The target is a carboxymuconolactone decarboxylase-like domain-containing protein from Alphaproteobacteria: MVDADRAQKGRETFRSVIGRDLPERAPSPFTDAARDFVFAEVWSRPGLDRRSRLWITLSCVAAAGAPTAIRTYLHAALDSGEVTMEELREFVLQFAVFQGFPKAAEIEQALHAVAAERG

The starting binder is an antibody Fv: VH: QVQLQQSGAELVKPGASVKLSCKASGYTYTNNFFHWVKQRPGQGLEWIGEIQTRNGKVNYNQIFEGKATLTVDKSSTTAYLQLSSLTSEDSAVYYCARDFRALRKFNYWGQGTSVTVSS VL: DIVMTQSPSSLTVTAGEKVTMTCKSSQSLLSKYRNINFLTWYQQIPGQPPKLLIYWASIRHSGVPDRFTGSGSGTDFTLTISSVQAEDLAVYYCQNGLSSPYTFGVGTKLELK

This is the structural model for those sequences.
């Protein structure tokens, strides 16, 4: 019961944050923690609003240079209605100041690809 | 928990204007998308338009341009629908609804406000 | 504007029967980059506001009974009620969620004998 309730909460929160269904994959400690802790607990906590959590997450995945996560969260931020394309352009510039222009160029390129995919 | 409370029934004369309200409570997002929907007696649902609380940006169904004006009071989380130059065709129940933008569904609805235009 | 066409306009059935109603959009409701059909079904009981039943064409909203099933893709969508109950007497609306204006179908009225 408790585990089933947490898993359902994780799927629902994943949909609202990412804008997609959580992929069906073989269970693992990693995928269980993502569903049952990251989405079911952390993203649902009231202490920071959704927009703030998106900006923190974008900054972290961009700094890590994780291309799949970068694309995922750029789309998620736009789909949420919490973040605009114009704000993401400002984000790239801000990021460049503190993380360096070469790394920020990768984020700029990812943002361009995201814009093209969204038409 | 999100709740939408709408203002009370209106009885108005042709040619007048009326302003309906929809107050939201229990929210978790910094930007809210309020929708207004018209339903004439015994008829289906017509989407009037949407408004964002963060920037007041409005998106109208073209058939309601000039008839409907959407505004919002960000501080009280209240959306407004103003109907101008009222005719008998404007006699209807008017609903407010809210979507989670990433999900694109109206999961919260107000109770509706009846507007009756009579001579 | 995306036009939503529902059929039939009304259905009269006996409690316990299976009911199928359709919704057709004038343009595909499939978001290619998200791979999601933005088609939503609502139930409206007389005298009440509409209530969300199904979103993304096939996902039941929390608390919606298992007898309600949404299916379809692209332009053709179906709502099925596997065993109609007395409380299912309502009008059922589909809605375009892909792009503004977020138009509704005219509805399918479900009546019981």
């Amino acid at each position: 019961m408790v585990d089933a309730d947490r898993a359902q909460k994780g799927r629902e929160t994943f949909r609202s944050v990412i804008g997609r269904d959580l992929p069906e994959r073989a269970p693992s400690p990693f995928t269980d923690a993502a569903r049952d802790f990251v989405f079911a607990e952390v993203w649902s906590r009231p202490g920071l609003d959704r927009r703030s959590r998106l900006w923190i997450t974008l900054s972290c995945v961009a700094a890590a240079g994780a291309p799949t996560a970068i694309r995922t969260y750029l789309h998620a931020a736009l789909d949420s209605g919490e973040v605009t394309m114009e704000e993401l352009r400002e984000f790239v510039l801000q990021f460049a100041v503190f993380q360096g222009f070469p790394k920020a160029a990768e984020i700029e390129q990812a943002l361009h690809a995201v814009a093209a995919e969204r038409g | 928990q999100v709740q939408l409370q709408q203002s009370g029934a209106e009885l108005v004369k042709p040619g007048a204007s009326v302003k309906l309200s929809c107050k939201a409570s229990g929210y978790t997002y910094t930007n809210n998308f309020f929708h207004w929907v018209k339903q004439r007696p015994g008829q289906g649902l017509e989407w009037i338009g949407e408004i964002q609380t963060r920037n007041g940006k409005v998106n109208y169904n073209q058939i309601f341009e000039g008839k409907a004006t959407l505004t919002v009071d960000k501080s009280s989380t209240t959306a407004y629908l103003q109907l101008s130059s009222l005719t008998s065709e404007d006699s209807a129940v008017y609903y407010c609804a809210r979507d989670f933008r990433a999900l694109r569904k109206f999961n919260y609805w107000g109770q509706g406000t009846s507007v009756t235009v009579s001579s | 504007d995306i036009v939503m066409t529902q059929s039939p306009s009304s259905l009269t059935v006996t409690a316990g029967e299976k009911v199928t109603m359709t919704c057709k959009s004038s343009q595909s409701l499939l978001s290619k980059y998200r791979n999601i059909n933005f088609l939503t079904w609502y139930q409206q009981i007389p005298g009440q506001p509409p209530k969300l039943l199904i979103y993304w064409a096939s996902i039941r909203h929390s608390g919606v009974p298992d007898r309600f099933t949404g299916s379809g893709s692209g332009t053709d969508f179906t709502l099925t009620i596997s065993s109609v109950q007395a409380e299912d007497l309502a009008v059922y609306y589909c809605q375009n969620g892909l792009s503004s204006p977020y138009t509704f179908g005219v509805g399918t009225k479900l009546e019981l004998k």

Every structure and binding outcome here is computed, and none is measured. Antibody residues are tagged HC (heavy chain) or LC (light chain) and numbered sequentially along each chain; untagged residues belong to the target.

In the starting model, heavy-chain CDR1 and CDR2 meet target Arg50, Arg51, Gly81 and Glu82. Heavy-chain CDR3 reaches both the Asp79 to Gly81 stretch and the helix bearing Arg15 and Ser16. The light chain covers Arg15 and the Gly19 to Asp21 loop, along with His75, Asp79 and Arg118. Each mutant is built on the current lead, initially this Fv.

HC Leu103 to Tyr is predicted to fall far below the current lead. The CDR3 leucine rests against Arg15 and Ser16, whereas the mutant has no reliable placement on the target. A larger, polar ring may fit this spot poorly.

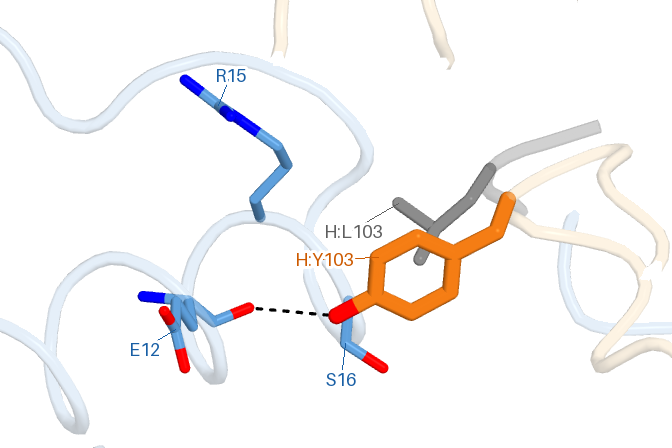
HC Leu103 to Tyr, with the old side chain gray, the new one orange, and target Glu12, Arg15 and Ser16 blue. These views use one predicted model apiece and draw its polar contacts as dashes; the description keeps to bonds found in a majority of the models.

HC Thr30 to Val with HC Leu103 to Phe yields a much looser predicted binder, with no dependable bound structure. Valine lacks the hydroxyl through which the CDR1 threonine hydrogen bonds to Glu82, and HC position 103 again receives a ring. Either could be responsible.

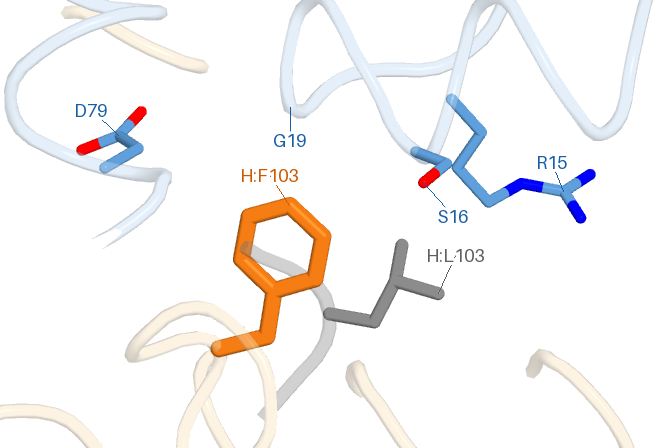
HC Leu103 to Phe, near target Arg15, Ser16, Gly19 and Asp79.

The next mutant pairs LC Tyr33 to Phe with LC Ile36 to Leu, and predicted binding is greatly diminished. In CDR1, the tyrosine hydrogen bonds to Asp79 and Arg118, while the isoleucine only grazes Gly19 and Arg20. The missing hydroxyl is the natural suspect, but the mutations are not separated and the new contacts are uncertain.

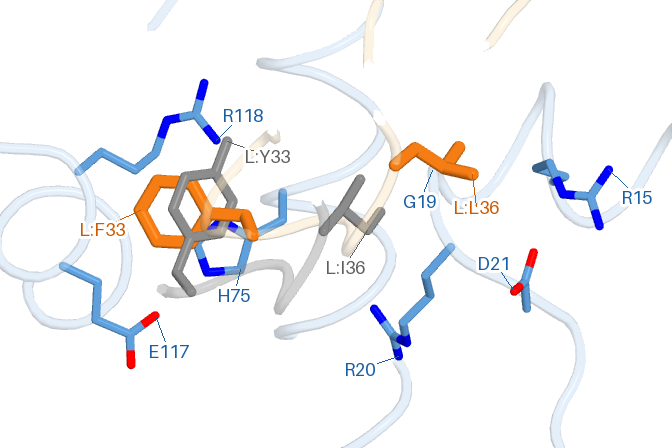
LC Tyr33 to Phe and LC Ile36 to Leu, near target Gly19, Arg20, His75 and Arg118.

Taken alone, HC Arg101 to Asn is expected to bind far less tightly than the current lead. This CDR3 arginine lies against Ser80 and Gly81, and the mutant cannot be positioned with confidence. Asparagine may be too short to cover that surface.

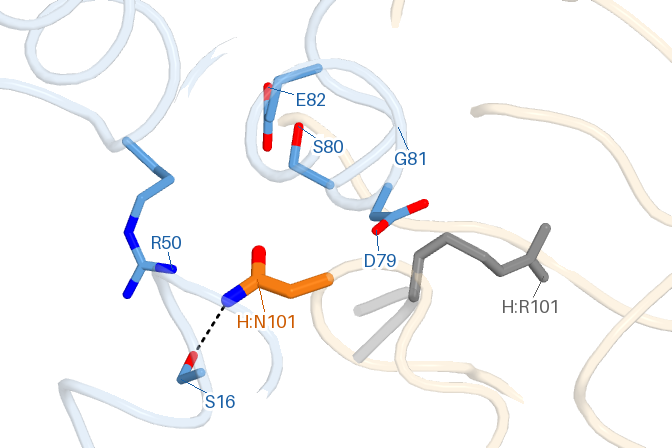
HC Arg101 to Asn, beside target Asp79, Ser80 and Gly81.

Computed binding strength for HC Leu103 to Val with LC Arg34 to Trp is far lower, and no trustworthy complex emerges. The CDR1 arginine forms a salt bridge with Asp79 and hydrogen bonds to the Gly19 backbone. Tryptophan removes that charge, while valine shortens the reach toward Arg15 and Ser16, so both may contribute.

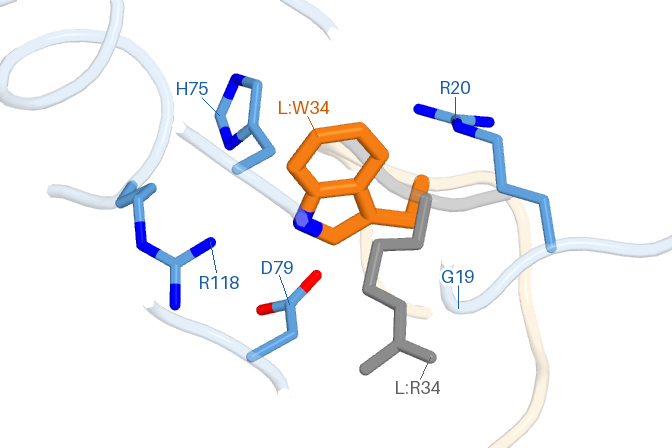
LC Arg34 to Trp, overlaid on the earlier design's pose near target Gly19, Arg20 and Asp79.

Following HC Lys105 to Ala, the modelled complex is more stable, and this mutant becomes the current lead. Neither residue holds a steady target contact, but nearby HC Ala102 now settles against Ser16. The benefit may be indirect, through the way CDR3 sits.

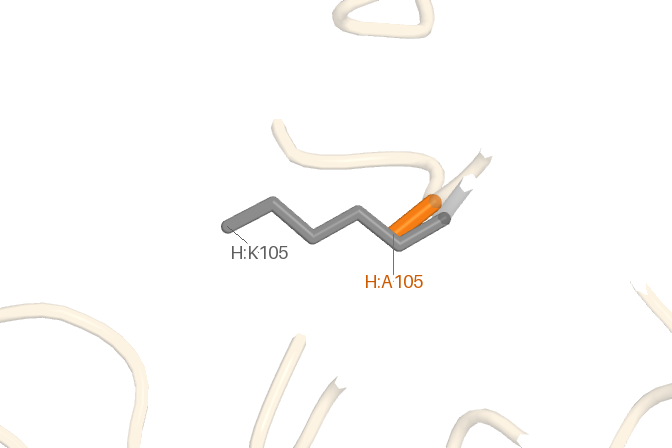
HC Lys105 to Ala, with no target residue close enough to draw.

Prediction places HC Val58 to Ile about level with the current lead, so valine stays. Neither side chain at this CDR2 position engages the target, which probably explains the tolerance.

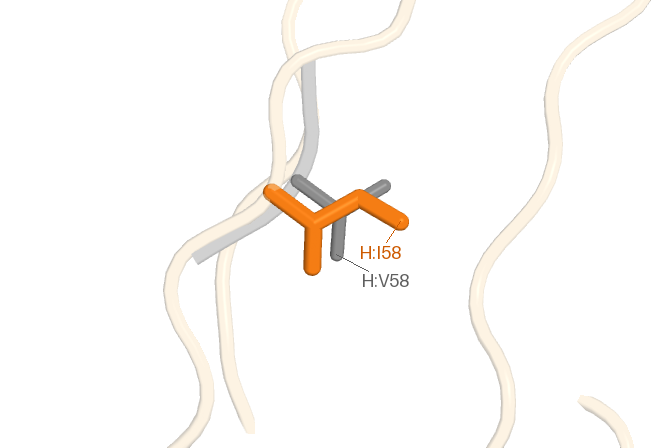
HC Val58 to Ile, with no target residue within drawing range.

HC Asn31 to Thr, HC Phe100 to Asp and LC Ser100 to Leu together yield a tighter predicted binder, and all three are kept. Where the CDR3 phenylalanine only brushes Ser16, aspartate sits against it and forms a hydrogen bond, as suits a carboxylate facing a serine. HC position 31 skims Glu82 before and after, and LC position 100 stays out of steady contact. Elsewhere, HC Tyr27 gains packing against Pro46, while HC Thr30 loses its contact with Asp49 and a hydrogen bond to Glu82. The Ser16 bond is a plausible explanation, though no mutant isolates it.

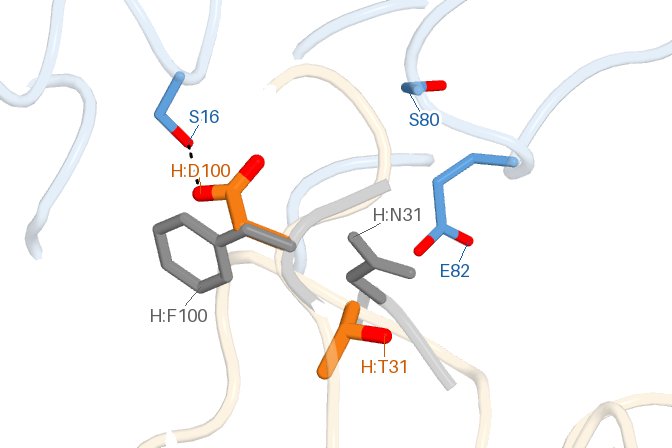
HC Asn31 to Thr and HC Phe100 to Asp, with target Ser16, Ser80 and Glu82.

The next mutant combines HC Arg101 to Asn with LC Tyr55 to Phe, and predicted binding drops sharply. Asparagine gives up the Ser80 contact and merely grazes Arg15 and Ser16. The framework phenylalanine still leans on Arg15 but loses tyrosine's hydrogen bond to it. The antibody shifts, gaining salt bridges from HC Lys57 to Glu86 and from HC Arg104 to Asp79, but bringing HC Arg104 near the like charge of Arg118. Contacts with Pro46 and Ser16 gained earlier are lost. New salt bridges alone do not signal a better design.

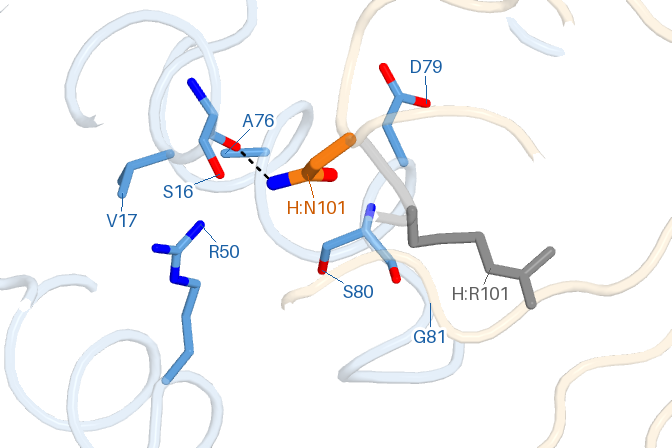
HC Arg101 to Asn, among target Ser16, Asp79, Ser80 and Gly81.

Taken as a pair, HC Asn32 to Lys and HC Arg101 to His are expected to weaken binding. HC position 32 remains at the fringe of Glu82. Histidine contacts Ser80 and Gly81 and hydrogen bonds to the Asp79 backbone, yet HC Arg54 loses its salt bridge with Glu82. That loss may outweigh the gains, though it cannot be assigned to either mutation.

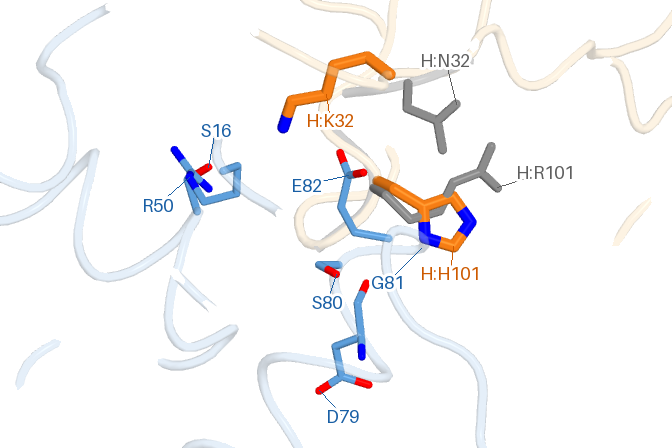
HC Arg101 to His and HC Asn32 to Lys, near target Asp79, Ser80, Gly81 and Glu82.

Computed binding strength for HC Asn55 to Asp seems level with the current lead, and the mutation is not kept. This CDR2 position has no lasting target contact with or without the negative charge.

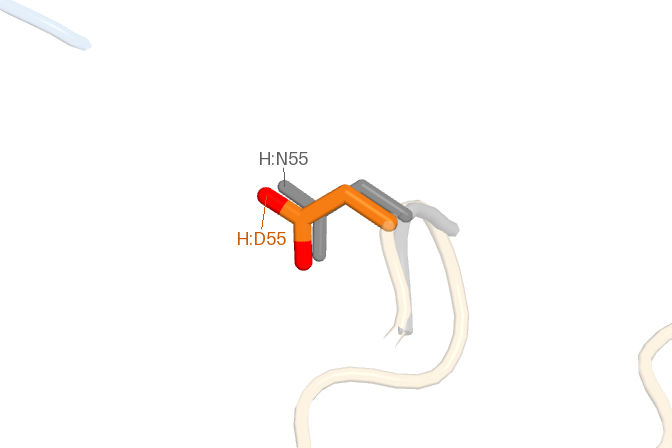
HC Asn55 to Asp, with no target residue near enough to show.

Following LC Ser99 to Lys, the modelled complex is about equally stable, and serine stays. Even the longer lysine finds no steady partner on the target from this CDR3 position.

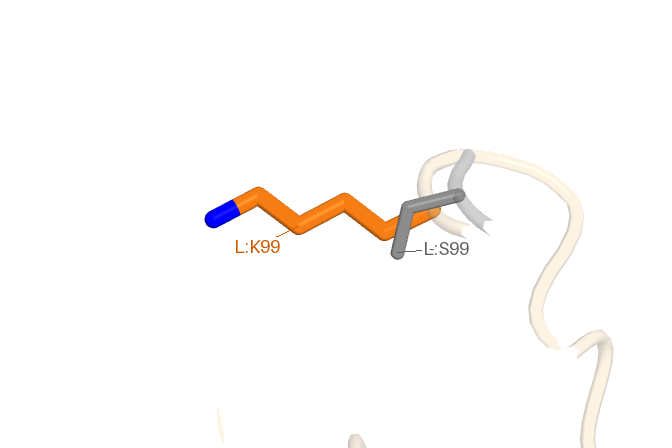
LC Ser99 to Lys, with the target too distant to draw.

Prediction puts HC Thr28 to Ile roughly level with the current lead, which is retained. Neither residue engages the target. Its CDR1 neighbours gain contacts with Arg50, a backbone hydrogen bond from HC Tyr29 and packing from HC Thr30, without evident benefit.

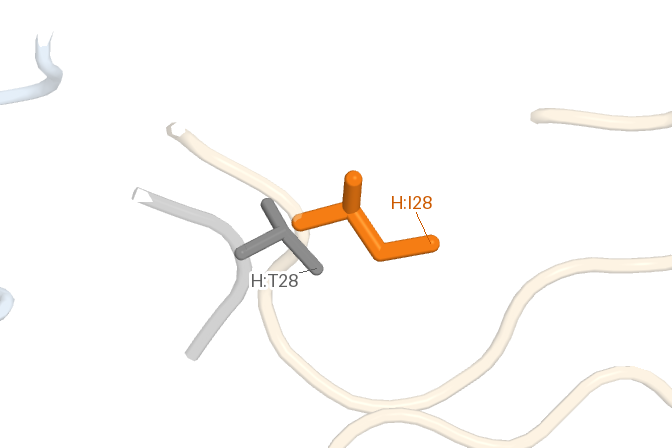
HC Thr28 to Ile, with no target residue in range.

HC Thr53 to Ser with HC Asp99 to Glu yields a tighter predicted binder, which becomes the current lead. These CDR2 and CDR3 positions lack steady target contacts before and after. The same Arg50 contacts appear as in the previous mutant, now joined by a hydrogen bond from the HC Thr31 backbone to Glu82. A subtle adjustment of the loops may be responsible, but the contacts do not reveal which mutation matters.

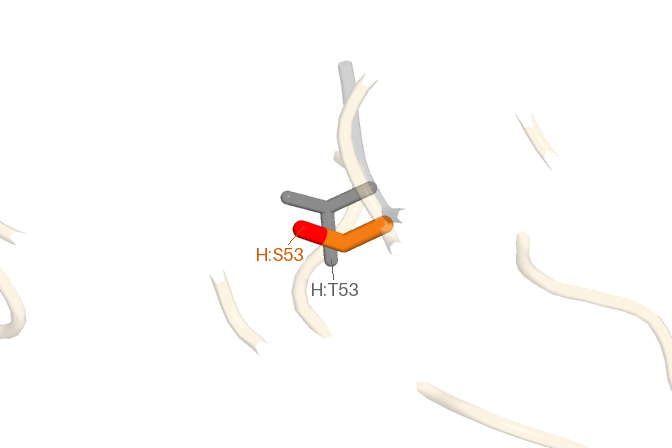
HC Thr53 to Ser, with no target residue close enough to show.

The next mutant carries HC Tyr27 to Ser, HC Tyr29 to Pro and HC Ala102 to Arg, and predicted binding is greatly diminished, leaving no credible pose. In the current lead, HC Tyr27 touches Pro46 and hydrogen bonds to its backbone, while HC Tyr29 lies against Ser44 and Arg50. Both rings are removed, proline constrains a backbone that bonds to Arg50, and arginine may crowd Ser16 where alanine fits. Any of these could explain the drop.

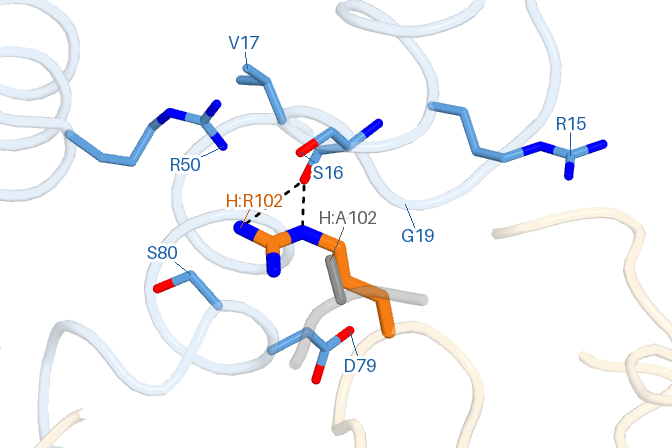
HC Ala102 to Arg, among target Arg15, Ser16, Asp79 and Ser80.

Taken together, HC Arg54 to Lys and LC Ser62 to Phe are expected to leave binding about the same, and neither is kept. Lysine retains a hydrogen bond to the Glu82 backbone and stays near the like charge of Arg51, but loses arginine's packing, Glu82 salt bridge and Gly81 bond. LC position 62 goes from grazing Glu12 to bonding it through the backbone and resting on Gln8 and Lys9. LC Tyr55 and LC His61 also gain contacts with Glu12, as does HC Leu103 with Ser16. Gains and losses may cancel.

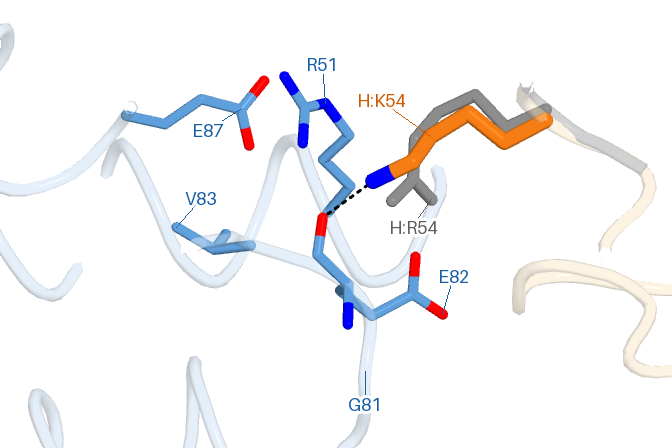
HC Arg54 to Lys, beside target Arg51, Gly81 and Glu82.

The best design overall carries HC Asn31 to Thr, HC Thr53 to Ser, HC Asp99 to Glu, HC Phe100 to Asp, HC Lys105 to Ala and LC Ser100 to Leu. Its interface is modelled with confidence, and it is predicted to bind far better than the starting Fv.

Its sequence is: VH: QVQLQQSGAELVKPGASVKLSCKASGYTYTTNFFHWVKQRPGQGLEWIGEIQSRNGKVNYNQIFEGKATLTVDKSSTTAYLQLSSLTSEDSAVYYCAREDRALRAFNYWGQGTSVTVSS VL: DIVMTQSPSSLTVTAGEKVTMTCKSSQSLLSKYRNINFLTWYQQIPGQPPKLLIYWASIRHSGVPDRFTGSGSGTDFTLTISSVQAEDLAVYYCQNGLSLPYTFGVGTKLELK

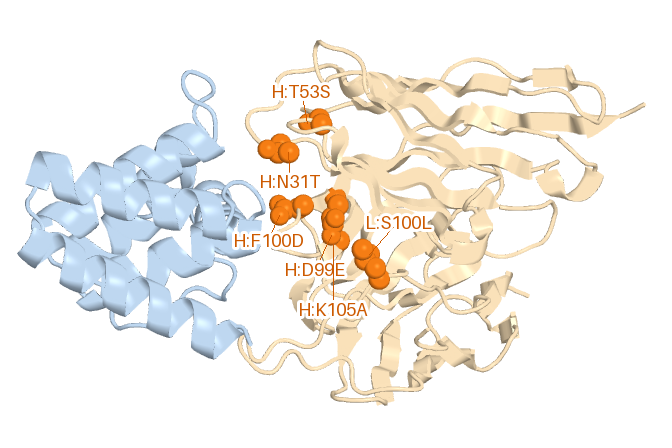
The whole final complex, with the target pale blue, the binder pale orange and side chains that differ from the start as orange spheres.

The predictions favor keeping the original core of the interface and refining around it. At target Arg15 and Ser16, they favor aliphatic HC Leu103, small HC Ala102, a hydrogen bond acceptor such as HC Asp100, and the rings of LC Tyr55 and LC Trp56. Around Asp79, they favor the hydroxyl of LC Tyr33 and the positive charge of LC Arg34. Long arginines at HC positions 101 and 54 suit Ser80 to Glu82, helped by polar HC Thr31, while HC Tyr27 and HC Tyr29 cover Ser44, Pro46 and Arg50. Many of these preferences rest on combined mutations or on contacts alone. The clearest things to avoid are tyrosine at HC position 103 and asparagine at HC position 101. Positions outside direct contact are often neutral, but HC Ala105 suggests that they can improve predicted binding through their neighbours.